# Redesigning a nanobody against SsgD

The target is SsgD from Streptomyces: MLRTVEQSIPAHLVNGTPPIASMTVRLVYTADDPLAVRMTFPAAASLHGSSVTWVFARDLLDSGLRAPSGRGDVRIRPCGRTRTTVELRSPQGVALLRFATGRLRHFLLHSYTAVPADLESRALGIDAALAALLPGARDTQE

The starting nanobody, numbered sequentially along its chain: QVQLQESGGGLVQPGGSLRLSCAASGTTFLFFGTGWYRQAPGKERELVASINFATGPKYAESVEGRFTISRDNVKNTLYLQMNSLKPEDTAMYYCRDAVSGSWGQGTQVTVSS

Computed backbone of the complex, before any changes:
Amino acid sequence: MLRTVEQSIPAHLVNGTPPIASMTVRLVYTADDPLAVRMTFPAAASLHGSSVTWVFARDLLDSGLRAPSGRGDVRIRPCGRTRTTVELRSPQGVALLRFATGRLRHFLLHSYTAVPADLESRALGIDAALAALLPGARDTQE
Amino acid sequence: QVQLQESGGGLVQPGGSLRLSCAASGTTFLFFGTGWYRQAPGKERELVASINFATGPKYAESVEGRFTISRDNVKNTLYLQMNSLKPEDTAMYYCRDAVSGSWGQGTQVTVSS
């Protein structure tokens, strides 16, 4: 079995009216898709129990903890010393999620124990690695 | 705590149109799971249309092609445009926020000749 790292992390949606909504999101990394991170929103994304998953590069998350990163559907940037903003863009609008940076860093460190950054190409072929960098399915039920 | 208020219901003839509104406060209601339900007398509430940020609109088969769900993030308002209305669309219509689980008080839609 290829190694999988999963972490449930509190997130705050910060682009609405006060009070800011709080939710738990699930981050998943698996060695069989070593360039990608999956962020899943089980409760907030569907009224029929369908989960919603955003797929983006692990390197984007890592870079985004240090400086504004990303130009596509997922953009990540620091917010002070202890928080990180993840911006999700779709035709429906823009969502701004705020996370504790330490929680995201902990997830990244665990993901690097499964597949170190310098071994990503060996764990997955180039065509599959390129596919992992594209926005993936947003609904895990098809 | 989220507060939801529906409006826009009324009496309309078959084939007519109505636009429902749901104003929300106290939440980021419009960015994640939200939708419209309806309840006819003696029946359970059924999901009519939903929208979430990632996948966009989804519709019950009975209303697909006739109803359009949309949202205005600035006004924090959810809409349901209902066209080609039929008598079986007669119901109390409710909006719901899946994150909080909150419901509005409803707005009556009556389609009769």

All structures here are computer models, and every binding effect is predicted from them rather than measured.

1. Is S50E+V99I likely to reinforce the interaction with the target? Yes, greatly, by prediction, and this mutant becomes the incumbent. In the binder's CDR2, Ser50 only rested against target Leu47. The longer Glu50 hydrogen-bonds to target Ser46 and His48 and to the backbone of Leu47 and His48, plausibly because this loop offers donors for its carboxylate. In CDR3, Val99 had no steady contact, whereas Ile99 reaches target Ala21 and Ala45. Either replacement could be responsible.

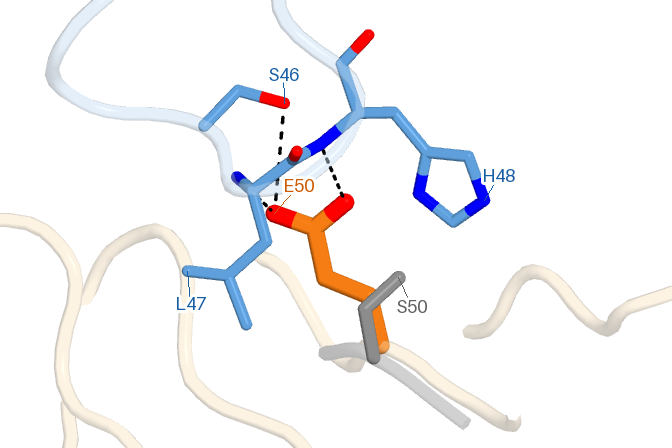
S50E beside target Ser46, Leu47 and His48, with the old side chain gray, the new one orange and target residues blue. In every panel, a dashed line is a polar contact in that particular model; some don't hold up in repeat predictions, and the text doesn't count them.

2. Does binding get worse or better with F29G+L30S+F53L+D97Y? Much better, most likely, so all four are carried forward. In CDR1, the binder's Phe29 and Leu30 made no lasting contact. Ser30 now hydrogen-bonds to the backbone of target Val14 and Leu96, while neighboring Thr27 and Thr28 gain bonds to the target's Val14–Asn15 backbone. Binder Leu53 keeps most of phenylalanine's contacts, including target Trp54, Leu88 and Ala95, while Gly29 and Tyr97 merely graze the target. Smaller residues may let CDR1 settle closer.

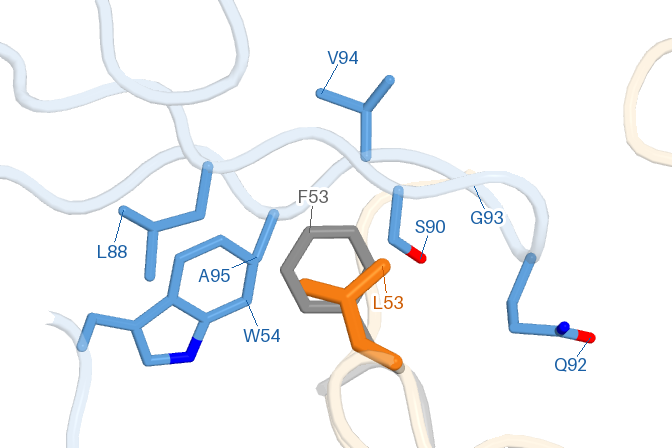
F53L among target Trp54, Leu88, Ser90 and Ala95.

3. What is the expected outcome of S30L+E50S+L53F? Probably much weaker binding. These reversions cost the binder the hydrogen bonds that Ser30 and Glu50 made to the target backbone, although Ser50 still bonds to target His48. Binder Phe53 also leaves the patch around target Trp54 for Phe41, Ala45, Ser46 and Val52. Any of these disruptions could matter.

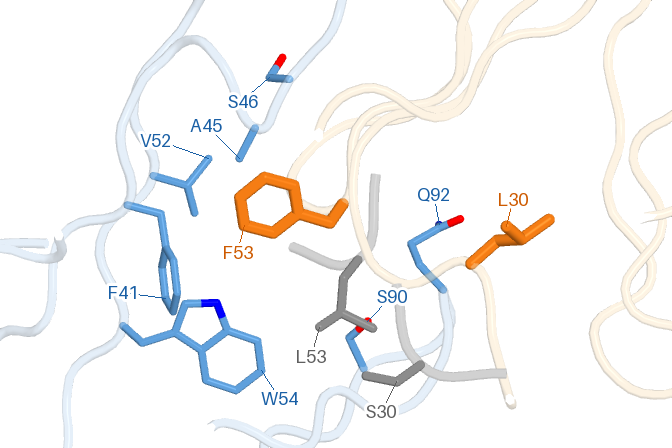
L53F and S30L, with target Phe41, Val52, Trp54 and Gln92.

4. In what direction, if any, would F31W+G33Y move binding? Sharply downward, the prediction says. Binder Trp31 retains phenylalanine's contact with target Gln92 and its backbone bond to Val94. Binder Gly33 only skimmed the target, whereas Tyr33 hydrogen-bonds to the backbone of target Pro42. Meanwhile, binder Phe32 loses target Ala45 and binder Asn52 loses its bond to target Ser46, suggesting that the added bulk displaces neighbors.

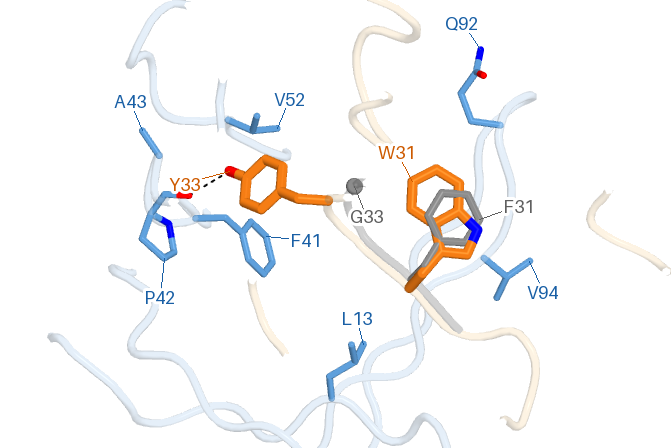
F31W and G33Y near target Pro42, Gln92 and Val94.

5. Is binding better after G29S+E50Q+L53P, or not? It is predicted to be far worse, and the nanobody shifts on the target. Binder Ser29 makes only glancing contacts, and neutral Gln50 fails to keep glutamate's hydrogen bonds. Binder Pro53 gives up leucine's hydrophobic seat and its backbone bond to target Ser90, perhaps because proline restricts the loop and has no backbone NH.

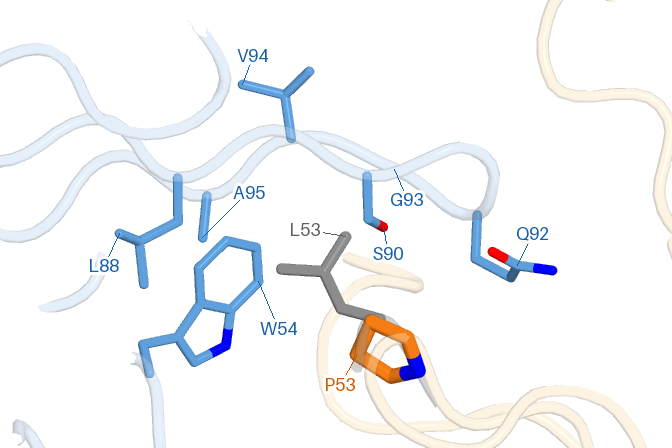
L53P with target Trp54, Leu88, Ser90 and Gln92.

6. True or false: compared with the incumbent, S30V+I51V+N52D+R96V changes binding very little. False; modelled binding deteriorates badly. Binder Val30 lacks the hydroxyl for serine's hydrogen bonds, and Asp52 drops asparagine's bond to target Ser46. Binder Val51 still meets target Gln92, and binder Val96 lies more firmly against target Leu47 than arginine did, but that apparently cannot compensate.

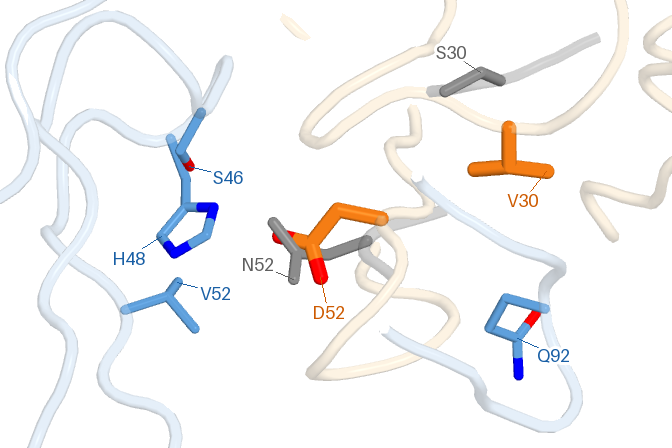
S30V and N52D with target Ser46, His48 and Gln92, the old binder overlaid on the new placement.

7. Is the interaction likely to be strengthened by G29Y+I51V+L53I+A54I? No, it is likely to be severely undermined. Binder Tyr29 finds target Leu13, Asn15, Gly16 and Ala21, yet binder Thr27 and Thr28 lose their bonds to the target backbone. Binder Ile53, branched nearer its backbone than leucine, misses target Trp54 and Leu88, while the binder's Val51 and Ile54 keep their predecessors' partners. The new contacts seem a poor trade.

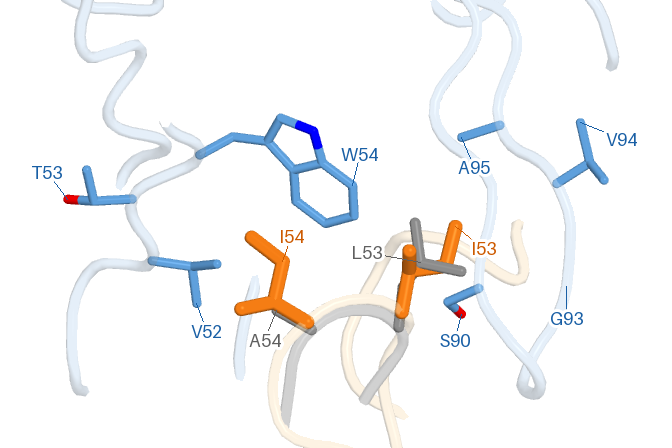
L53I and A54I beside target Val52, Trp54, Ser90 and Ala95.

8. Would S30A+G35Q+I51V make binding worse or better? Much worse, most likely. Alanine removes the hydroxyl of binder Ser30, and glutamine adds bulk where binder Gly35 brushed target Leu47. The mutant cannot be placed reliably on the target, so no new contacts are available to explain the result.

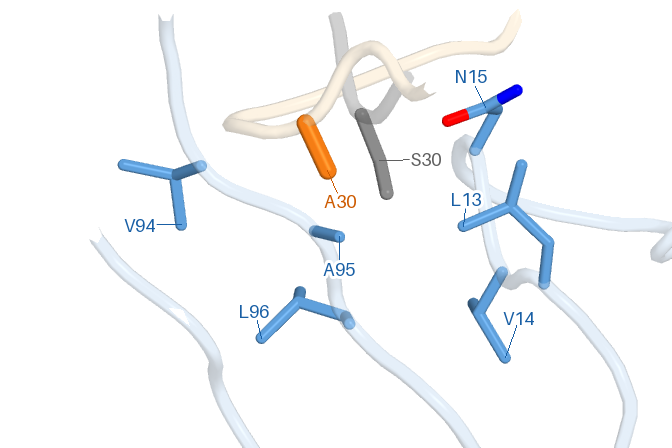
S30A with target Val14, Asn15 and Leu96.

9. What should we expect from S30F+L53F? Probably greatly diminished binding. This time binder Phe53 keeps leucine's contacts and the backbone bond to target Ser90. Binder Phe30 leans on target Asn15, but serine's hydrogen bonds disappear, along with those from binder Thr27 and Thr28. That makes position 30 the likelier culprit.

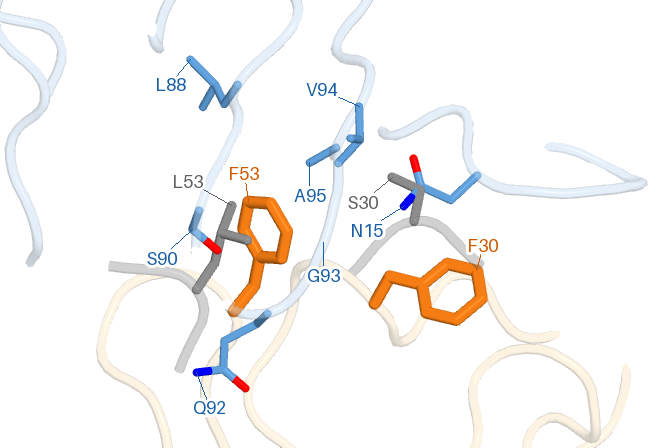
L53F and S30F with target Asn15, Leu88, Ser90 and Ala95.

10. Which way, if any, would S30N+N52D move binding? Steeply downward, by prediction. Although polar, binder Asn30 finds no steady partner, so serine's small size may matter as well as its hydrogen bonding. Binder Asp52 again fails to bond to target Ser46, possibly because it lacks asparagine's side-chain donor.

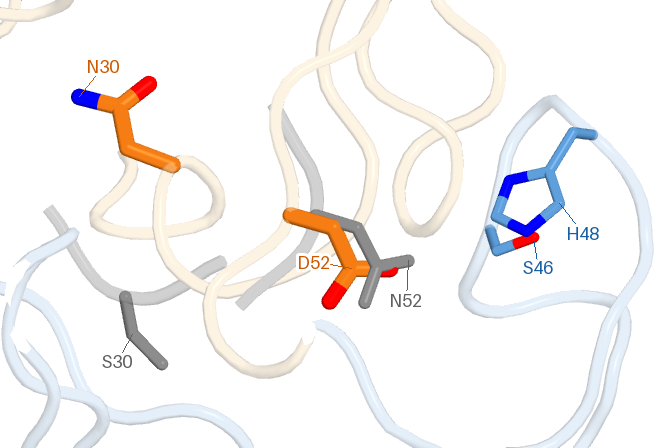
S30N and N52D with target Ser46 and His48, the old binder superimposed on the new placement.

11. Is binding better after G26E+G29S+A98I? No, computed binding is far worse. Binder Ile98 extends alanine's contacts across the target's Ala44–Leu47 stretch, and binder Ser29 meets target Leu13, while Glu26, like the glycine before it, hardly engages. However, binder Thr27 and Thr28 lose their bonds to the target backbone. Perhaps CDR1 needs a glycine's flexibility to make them.

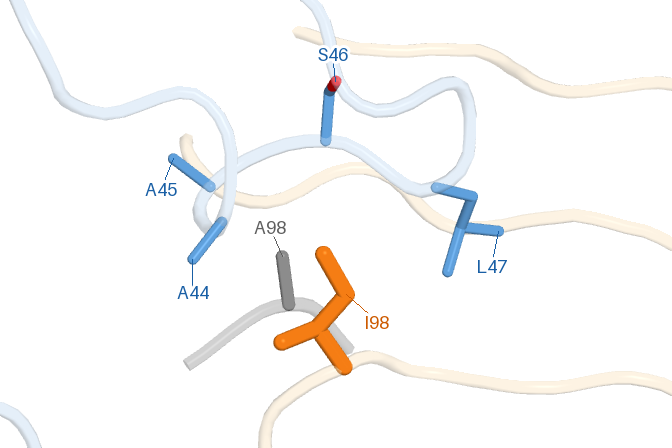
A98I against target Ala44, Ala45, Ser46 and Leu47.

12. True or false: T27S+S30D+R96G+I99Q leaves binding much as it is. False; predicted binding falls a long way. The replacements alter hydrogen-bonding Thr27 and Ser30 of the binder and put a polar amide where its Ile99 met target Leu13, Ala21 and Ala44. No trustworthy arrangement of the complex emerges, so the cause stays uncertain.

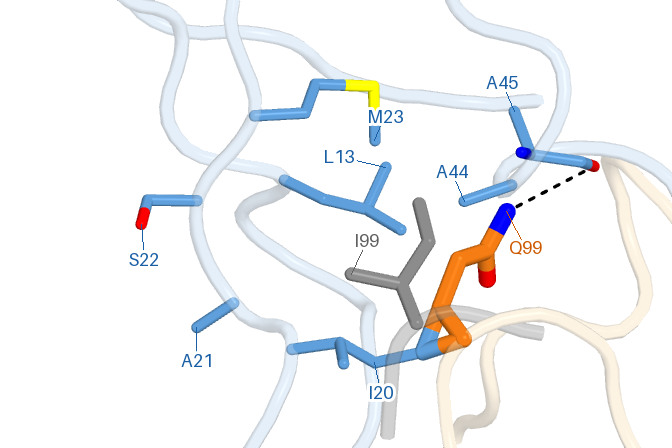
I99Q with target Leu13, Ala21, Met23 and Ala44.

13. Is F31W+G33A+I99W likely to reinforce the interaction? Yes, it is likely reinforced, and this mutant becomes the incumbent. Binder Ile99 touched target Leu13, Ala21 and Ala44, whereas Trp99 spans Leu13, Met23, Phe41, Ala45 and Leu97, a hydrophobic surface suited to a broad ring. Binder Trp31 preserves phenylalanine's contacts and Ala33 sits lightly, making Trp99 the plausible, though unisolated, source of the gain. F31W also appeared in mutant 4, which casts suspicion on Tyr33 there.

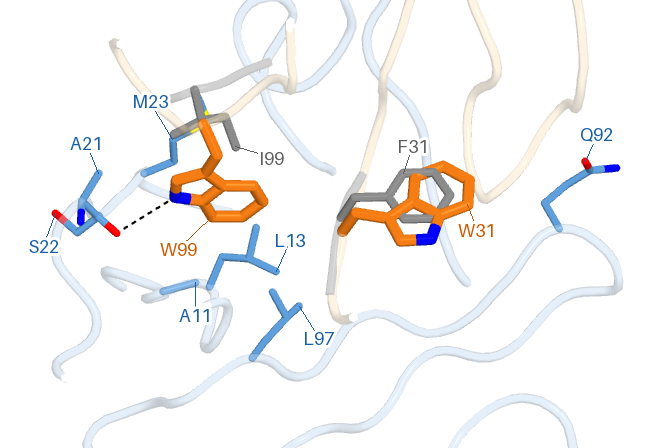
I99W and F31W with target Leu13, Met23, Gln92 and Leu97.

14. Does T27S+G29S+I51N+A98L make binding worse or better? Far worse, most likely. Binder Ser27, Ser29 and Asn51 keep their predecessors' contacts, and Leu98 presses more closely on target Ala45 and Leu47. The visible losses lie next door, including the bonds from binder Thr28 to target Val14 and from binder Asn52 to target Ser46. These contacts only partly explain so large a drop.

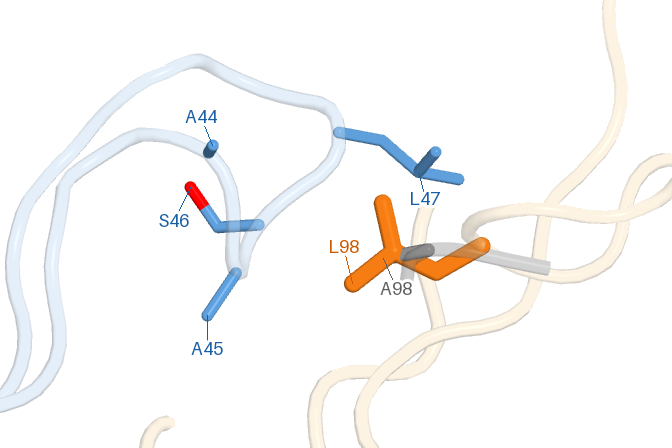
A98L beside target Ala44, Ala45, Ser46 and Leu47.

15. What is the expected effect of S30W+G56I? Probably a large loss of binding. Neither binder Trp30 nor Ile56 holds a steady contact, whereas Ser30 bonded to the backbone of target Val14 and Leu96, and Gly56 grazed target Gln92. Binder Thr28 loses its hydrogen bonds too, suggesting that tryptophan does not fit where serine sat.

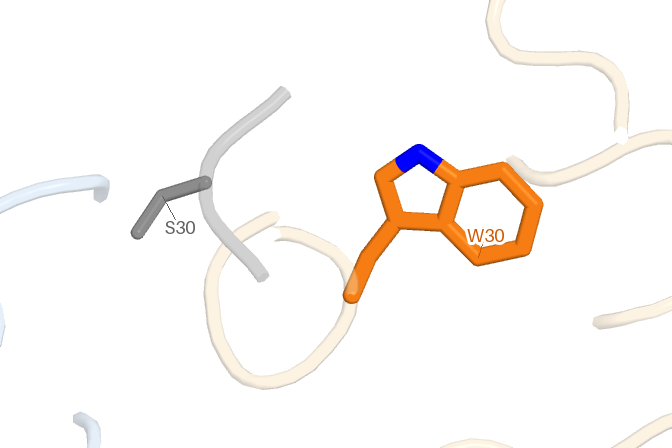
S30W, with the old binder overlaid on the new placement and no target residue near enough to draw.

The best design overall is mutant 13, which carries F29G+L30S+F31W+G33A+S50E+F53L+D97Y+V99W and is predicted, with a confidently modelled interface, to bind far better than the start.

Its sequence: QVQLQESGGGLVQPGGSLRLSCAASGTTGSWFATGWYRQAPGKERELVAEINLATGPKYAESVEGRFTISRDNVKNTLYLQMNSLKPEDTAMYYCRYAWSGSWGQGTQVTVSS

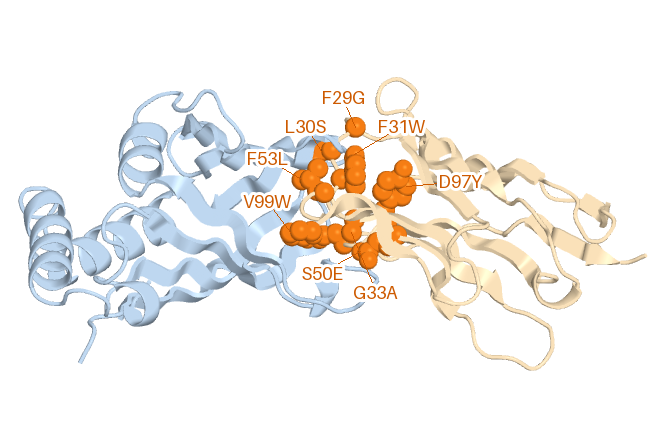
The final complex, with the target pale blue, the binder pale orange and side chains that differ from the start as orange spheres.

What does SsgD want from a binder? In CDR1, the predictions favor small hydroxyl-bearing residues, Thr27, Thr28 and Ser30, bonded to the backbone of target Val14, Asn15 and Leu96. They go with glycine at binder position 29, aromatic rings at 31 and 32, and a small residue at 33. In CDR2, the models favor Glu50 and Asn52 against the target's Ser46–His48 loop, and leucine at 53 against target Trp54, Leu88 and Ala95. In CDR3, they favor a large hydrophobic residue at 99, with tryptophan covering target Leu13, Met23, Phe41 and Leu97.

The predictions argue against replacing the binder's Gly29, Ser30, Glu50 or Asn52, and against tyrosine at 33, proline or isoleucine at 53, and glutamine at 99. Each was tried alongside other replacements, so the individual warnings are inferences. The recurring pattern is that extra packing does not rescue predicted binding when CDR1 loses hydrogen bonds to the target backbone.